Minibinder variants against a Bacteroidota GTP pyrophosphokinase

The target is GTP pyrophosphokinase from Bacteroidota.

Target sequence: MEHVHLLETAIRLAAKVHRGQVDRFGKPYILHVMRVMMRGQDLEEQLLGALHDVLERSELTVDDLAKKGFPPRVLKALLHISRVEPETYEQYIDRVVQDNLAIRVKLHDLADKMDLLHVDQLDPADLKRYNKQLTAYHRMKRIVEEAKANMHLQTAAAKVR

Starting binder sequence: MTPEEYRAATREIRRLQREGYQLLDELGALLDSRGSTEAQIQAKIRQLVVVSKRILRLFEAQS

Modelled complex:
């Protein structure tokens, strides 16, 4: 079955969930969510991008999402990318890096959050947060690049044989 | 896919992403406006769905 219909379901669900929510700059939160989704390079990344804050910002559960037909692979990654209390940021990132789809979408999320083109000034709390996010970004970026290099080596070795 | 076809798809993906960001700006304006109807908001969401599906199909073609 073609899963493109699930993308519409995810976008409409995200729009409903985030209705009336704002980001730290007072902008509609759905805009952040849609930008993260649009960075996705395949269906799984786009589905997870649209859903990535649904568990944190609503009463919906993973079971509710499963009933809507979202694939178990996407829902597994959603659990990794959804922050739980009382978890430190470091503990949270440790969970994110256990799932490759969660890593790819978290990189999209951080790229959007670190887009400073519309920020007039950073206060000290902003700097600490950006430094944590930047550290997490580079850690995950390294994991992705090492995985790509390893896959290229395996492909090259197979062709030589 | 030829390298030229891949580059053409990349250019089209970039164009669609710019269209998507323009649609998001328009959605933001609707959400901030007192006079916007639910129908206007849903119509904009439908446009975002269409653009997102087109981007996805081009990524699939490149993979």
């Amino acid at each position: 079955m073609e899963h493109v219909h699930l993308l519409e379901t995810a976008i409409r669900l995200a729009a409903k969930v985030h209705r009336g929510q704002v980001d730290r700059f007072g902008k509609p939160y759905i805009l952040h969510v849609m930008r993260v989704m649009m960075r996705g390079q395949d269906l799984e990344e786009q589905l997870l991008g649209a859903l990535h804050d649904v568990l944190e910002r609503s009463e919906l559960t993973v079971d509710d999402l499963a009933k809507k037909g979202f694939p178990p692979r996407v829902l597994k990654a959603l659990l990794h990318i959804s922050r739980v209390e009382p978890e430190t940021y470091e503990q949270y990132i440790d969970r994110v890096v256990q799932d490759n789809l969660a890593i790819r979408v978290k990189l999209h999320d951080l790229a959007d959050k670190m887009d400073l083109l519309h920020v007039d000034q950073l206060d000290p709390a902003d700097l600490k947060r950006y430094n944590k996010q930047l550290t997490a970004y580079h850690r995950m970026k390294r994991i992705v690049e090492e995985a790509k290099a390893n896959m290229h080596l395996q492909t090259a070795a197979a062709k030589v044989r | 896919m030829t390298p030229e076809e891949y580059r053409a798809a990349t250019r089209e993906i970039r164009r669609l992403q710019r269209e998507g960001y323009q649609l998001l700006d328009e959605l933001g304006a609707l959400l901030d406006s007192r006079g916007s109807t639910e129908a206007q908001i849903q119509a904009k969401i439908r446009q975002l769905v269409v653009v997102s599906k087109r981007i996805l199909r081009l990524f699939e073609a490149q993979s």

All structures and binding outcomes here are computed predictions, and none has been measured in an experiment.

1. The first design applies L56I to the starting binder, which serves as the reference until a variant outranks it. L56, on binder helix 2, rests against target D42, L43 and Q46. The predicted effect is reduced target engagement. Isoleucine keeps the same partners, so the contacts do not explain the drop, though branching next to the backbone may suit this helical site less well. L56 stays.

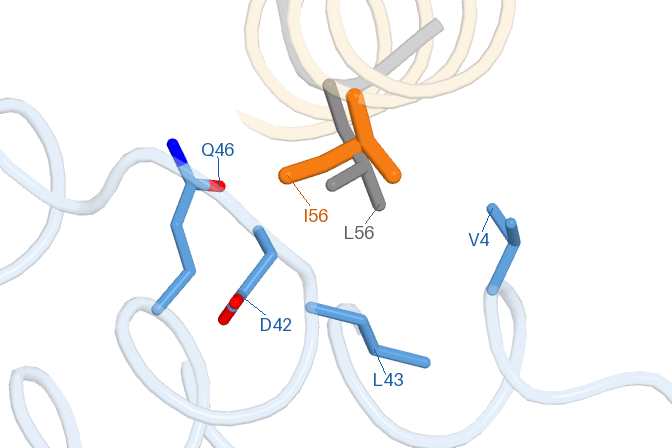
L56I beside target V4, D42, L43 and Q46, with the old side chain in gray, the new one in orange and target residues in blue. Only one of the repeated predictions is pictured each time, with dashes for its possible hydrogen bonds; the text counts only contacts that most of the models share.

2. Q42R replaces a helix 2 glutamine that hydrogen bonds to target R12. Relative to the reference, this design is predicted to bind far worse. The new arginine finds no stable partner on the target. Trading a hydrogen bond for a positive charge near another arginine is the likely problem, and Q42 is kept.

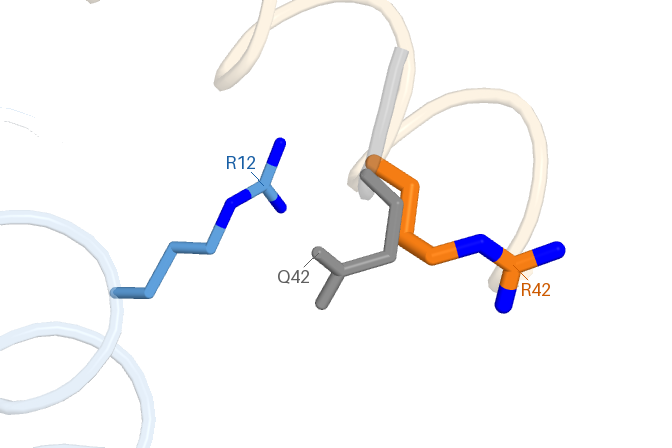
The Q42R replacement, shown with target R12.

3. E38L changes the helix 2 glutamate that forms a salt bridge with target R19. Introducing it sharply decreases predicted affinity. The variant cannot be placed on the target with confidence, so there are no reliable new contacts to describe. Leucine cannot pair with a charge, which suggests that the salt bridge helps position the binder. E38 stays.

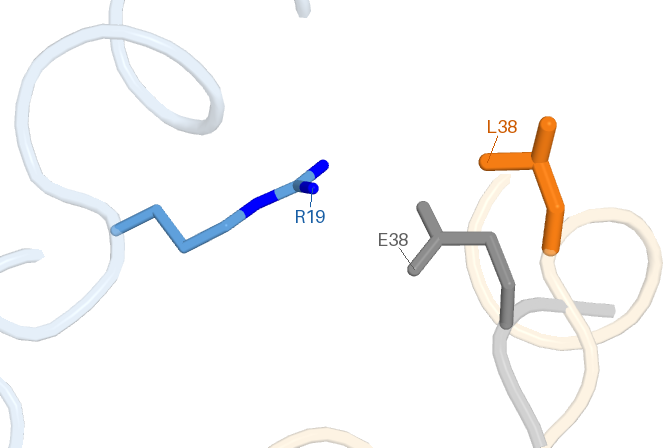
The E38L replacement, shown with target R19.

4. D32L alters a helix 1 aspartate that only grazes target P28. In predicted binding, this design is about level with the reference. Leucine does settle against the proline ring, but the added nonpolar contact seems to bring little net benefit. The replacement is not carried forward.

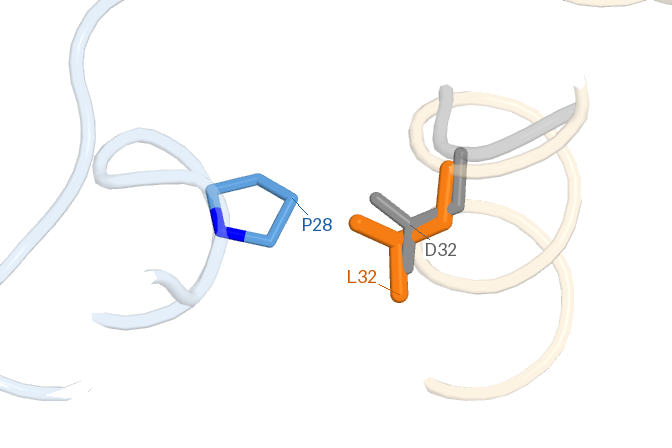
Close-up of D32L and target P28.

5. Q42W puts tryptophan in place of the glutamine hydrogen bonded to target R12. This variant is modelled as binding much less tightly than the reference. The ring lies against target R12 and A15, without the hydrogen bond. Since arginine also fares badly here, a modestly sized polar side chain seems to suit this reference better than a larger one. Q42 remains.

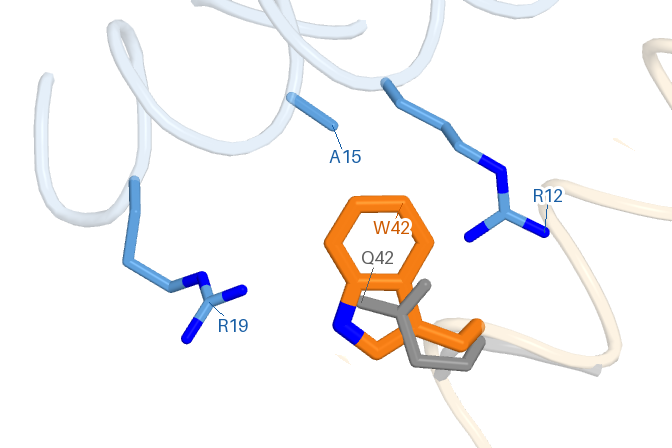
Q42W with target R12, A15 and R19.

6. R46D reverses the charge of a helix 2 arginine that sits close to target R12, itself positive. With this replacement, affinity is expected to increase greatly. Aspartate forms a salt bridge with R12, so the gain probably comes from turning repulsion into attraction. Elsewhere, binder I41 picks up target R19, binder L48 meets target M34, and binder L56 exchanges target D42 for V4. Binder Q42 gives up its hydrogen bond to R12, apparently an affordable loss now that R12 has a charged partner. The R46D design becomes the reference.

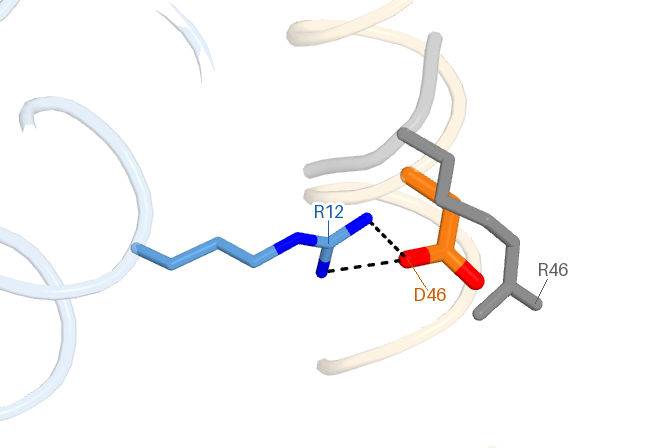
The R46D replacement, shown with target R12.

7. K53L, made with R46D in place, changes a helix 2 lysine that lies against target V4 and forms a salt bridge with target E8. Predicted engagement falls far below that of the reference. Leucine keeps V4 and reaches target L7, but the salt bridge goes, and binder L56 loses V4. The extra hydrophobic contact seems a poor substitute for the charge pair, so K53 stays.

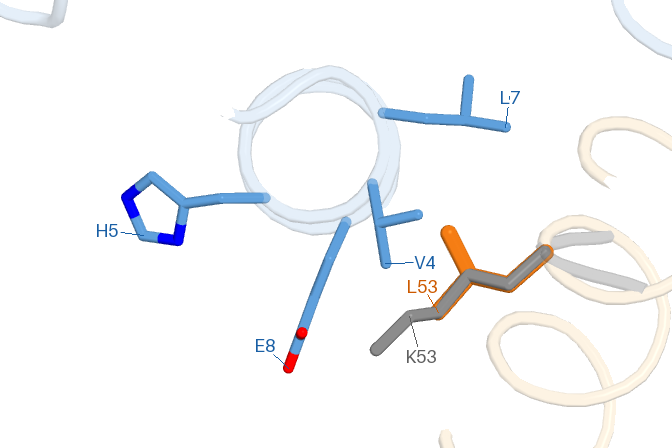
K53L among target V4, H5, L7 and E8.

8. L24F enlarges a helix 1 leucine nestled against target M34, R35 and M38. Compared with the reference, it is predicted to bind far worse. Phenylalanine holds both methionines but not R35. Binder Q17 gains a hydrogen bond to the target M38 backbone, binder Q42 gains one to target E8, and binder L31 trades target P28 for A15. Meanwhile, binder L27 loses target L31, and binder E38 loses its salt bridge to target R19. The ring probably disturbs how both helices sit. L24 is retained.

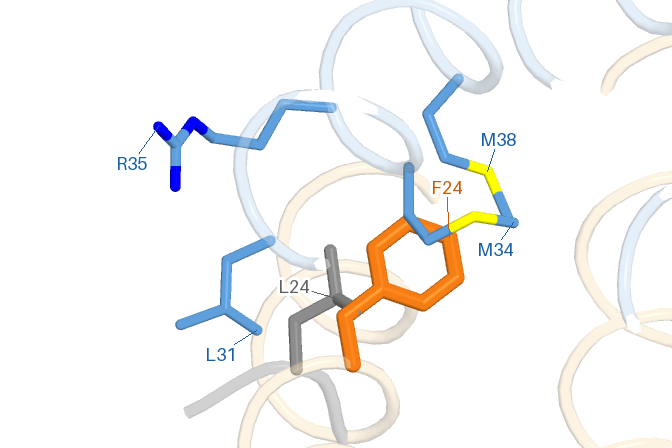
L24F among target L31, M34, R35 and M38.

9. L31W replaces the binder's own L31, a helix 1 residue touching R19 and P28 in the target's loop region. Introducing it decreases computed affinity. Tryptophan keeps both partners and adds target I30, while binder I45 gains target A15 and binder I41 loses target R19. The bulky ring may crowd the packing around R19, although the contacts give no clear cause. The reference is unchanged.

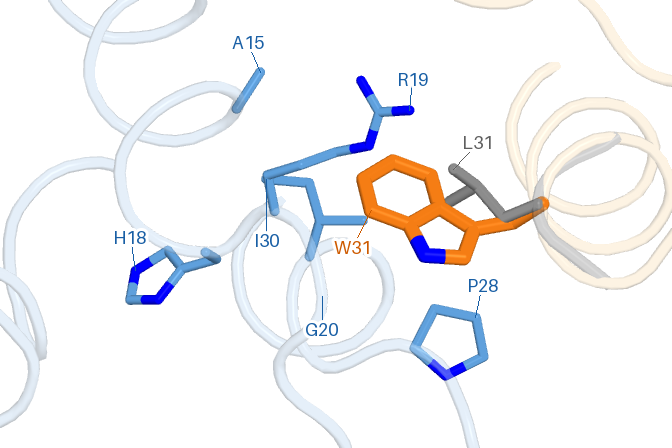
Binder L31W with nearby target residues, including A15, R19, P28 and I30.

10. Y21P exchanges a helix 1 tyrosine that lies across target R35 and M38. The prediction flags this design as much looser than the reference. Proline makes only glancing contact with M38, and binder L48 loses target M34. Proline also lacks the backbone NH that a helix uses for hydrogen bonding, so lost packing and helix strain may both contribute. Y21 stays.

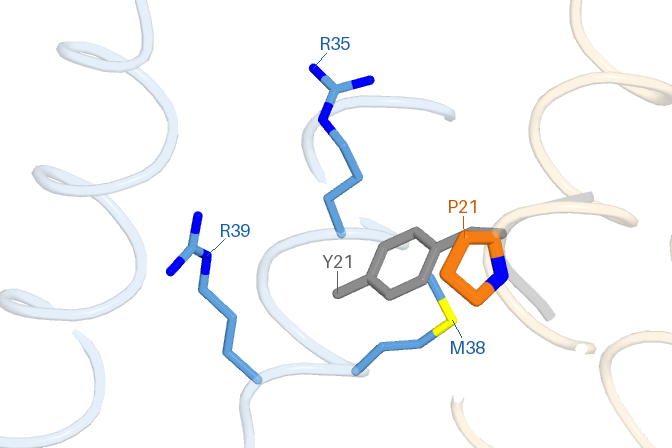
Y21P with target R35, M38 and R39.

11. S52V changes a helix 2 serine that just brushes target L7, I11 and M37. The variant is predicted to bind about as tightly as the reference. Valine makes fuller contact with these same residues, and the contacts do not show why that brings no gain. The position seems to tolerate either small side chain, and serine is kept.

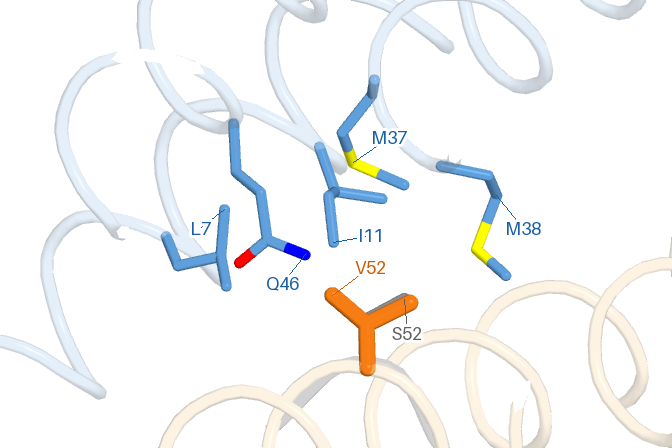
S52V among target L7, I11, M37, M38 and Q46.

12. L48T replaces the helix 2 leucine that leans on target M34. With threonine here, affinity is expected to drop steeply. The M34 contact survives, but the surroundings rearrange. Binder V49 gains target L7, and a backbone hydrogen bond links binder S52 with target Q46. Binder L56 leaves target V4 and L7 for D42, and binder I41 loses target R19. A shorter, more polar residue probably fills this hydrophobic site poorly. The design is set aside.

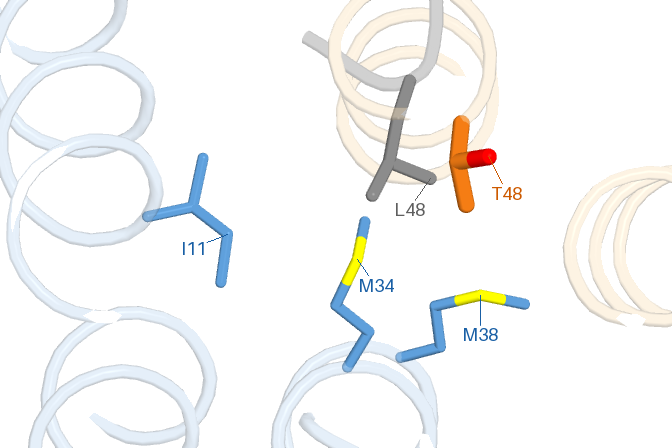
L48T with target I11, M34 and M38.

13. L31V shortens the binder leucine that touches target R19 and P28. The effect on modelled engagement is a large reduction. Valine holds no consistent contact with the target, presumably because it cannot reach. Taken with the tryptophan result, this suggests a site matched to leucine's intermediate size, and binder L31 stays.

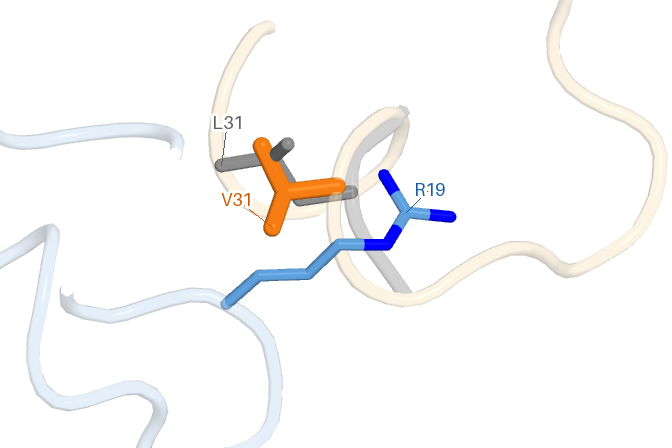
Binder L31V near target R19, with the old binder superimposed on the new pose.

14. G28L adds a side chain to a helix 1 glycine that lightly contacts target L31. Against the reference, the design is predicted to bind far worse. The new leucine meets target I30, and the binder shifts on the target. Binder L24 loses target R35 and gains I30 and L31, while binder Q17 hydrogen bonds to the target M38 backbone. Binder L27 loses target L31, and binder L31 loses target P28. Glycine probably permits a close approach that leucine obstructs, so G28 remains.

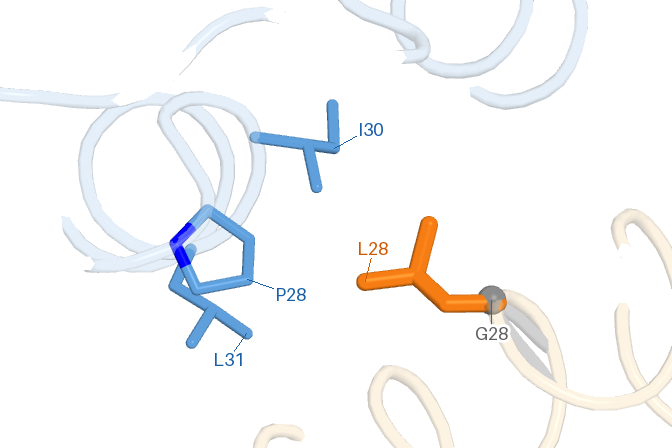
G28L near target P28, I30 and L31, with the old binder superimposed on the new pose.

15. V49W replaces a helix 2 valine seated against target E8 and I11. Introducing it greatly lowers predicted affinity. Tryptophan covers target V4, L7 and E8 but leaves I11. Target E8 loses its salt bridge with binder K53 and ends up near binder D46, another negative charge. Binder L56 gains target D42 and Q46, but binder I41 and L48 lose target R19 and M34, respectively. The ring seems too large to fit without upsetting the neighboring charge pairing. V49 is kept.

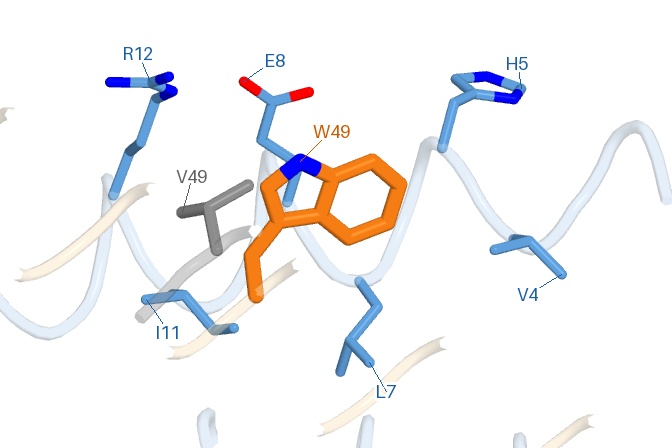
V49W among target V4, H5, L7, E8, I11 and R12.

16. I55L alters a helix 2 isoleucine in marginal contact with target Q46. This design comes out looser than the reference in the prediction. Leucine reaches target M38 and binder S52 gains target L7. However, binder Y21, I41 and L48 lose target M38, R19 and M34, respectively. The new contact may come at the expense of more useful packing, and I55 stays.

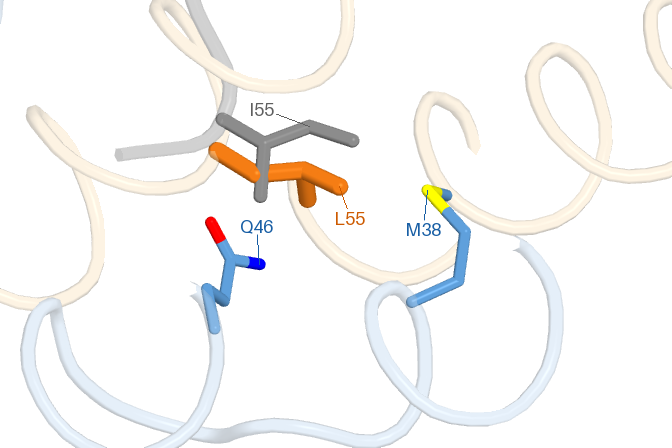
I55L with target M38 and Q46.

17. F59N changes a phenylalanine near the end of helix 2 that rests on target loop residue Q41. The variant is computed to bind less tightly than the reference. Asparagine still touches Q41 and adds a hydrogen bond to the target G40 backbone. Binder L24 and S52 gain target L31 and M37, respectively, while binder L56 loses target V4. The hydrogen bond, which must compete with water, may not repay the loss of the ring. F59 is retained.

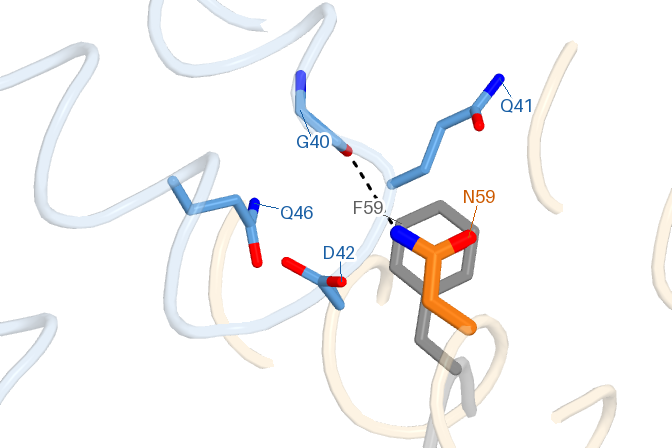
F59N with target G40, Q41, D42 and Q46.

18. L48R puts arginine in place of the leucine contacting target M34. With this replacement, affinity is expected to decrease sharply. Arginine lies against target M38 instead, binder L24 gains target L31, and binder Y21 loses target R35. As with threonine, a polar group seems ill suited to this methionine-rich surface, where a charge would be costly to bury. The reference stands.

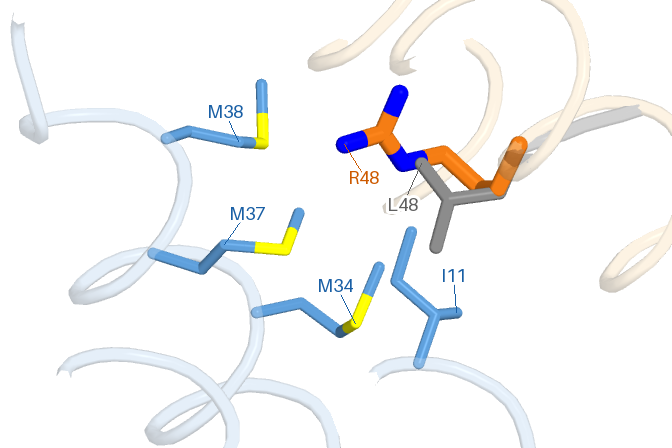
L48R among target I11, M34, M37 and M38.

19. L48F puts phenylalanine in place of that same leucine on target M34. The predicted effect is improved engagement relative to the reference. The ring spans target I11, M34, M37 and M38. Binder Q17 and I55 also gain M38, and binder L56 reaches target H3. Alongside the threonine and arginine results, this suggests a hydrophobic hollow that leucine only partly fills. L48F is carried forward.

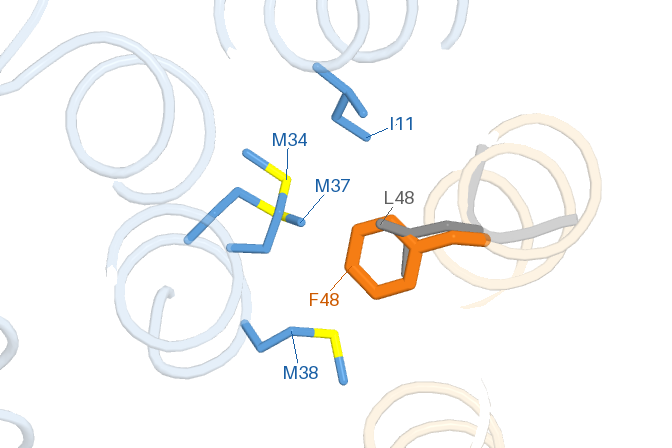
L48F among target I11, M34, M37 and M38.

The top-ranked design combines R46D and L48F. It is predicted to bind far better than the starting binder, and its interface is modelled with confidence.

Final binder sequence: MTPEEYRAATREIRRLQREGYQLLDELGALLDSRGSTEAQIQAKIDQFVVVSKRILRLFEAQS

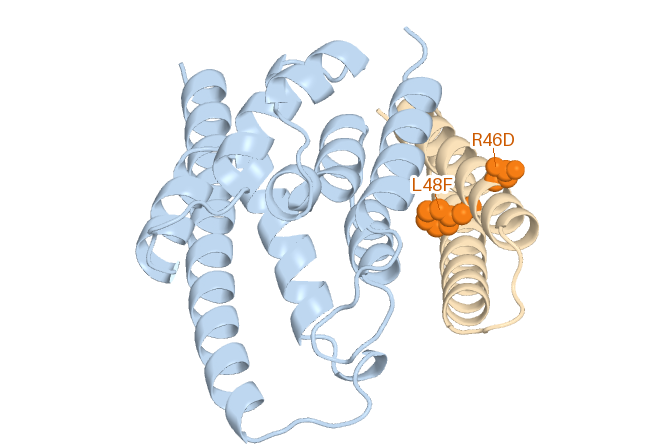
The whole final complex, with the target in pale blue, the binder in pale orange and the side chains of R46D and L48F as orange spheres.

Against this target, the predictions favor a hydrophobic center bordered by complementary charges. On binder helix 2, that means an aromatic ring at position 48 against target I11, M34, M37 and M38, with a compact valine at 49. Acidic residues at 38 and 46 pair with target R19 and R12, and lysine at 53 pairs with target E8. Binder Q42, I55, L56 and F59 are each preferred to the alternatives tried. On helix 1, the predictions favor tyrosine at 21 and leucine at 24 against the target helix carrying M34, R35 and M38, glycine at 28 for clearance, and leucine at 31 to reach target R19 and P28.

They disfavor positive charge facing target R12, removal of the salt bridges, polar residues at binder position 48, proline at 21, a shorter side chain at 31, and the bulkier residues tried at 24, 28, 31, 42 and 49. Added hydrophobic contact at 32 or 52 makes little predicted difference. A new contact is best judged by what happens to the rest of the interface, since many designs gain one and still rank lower.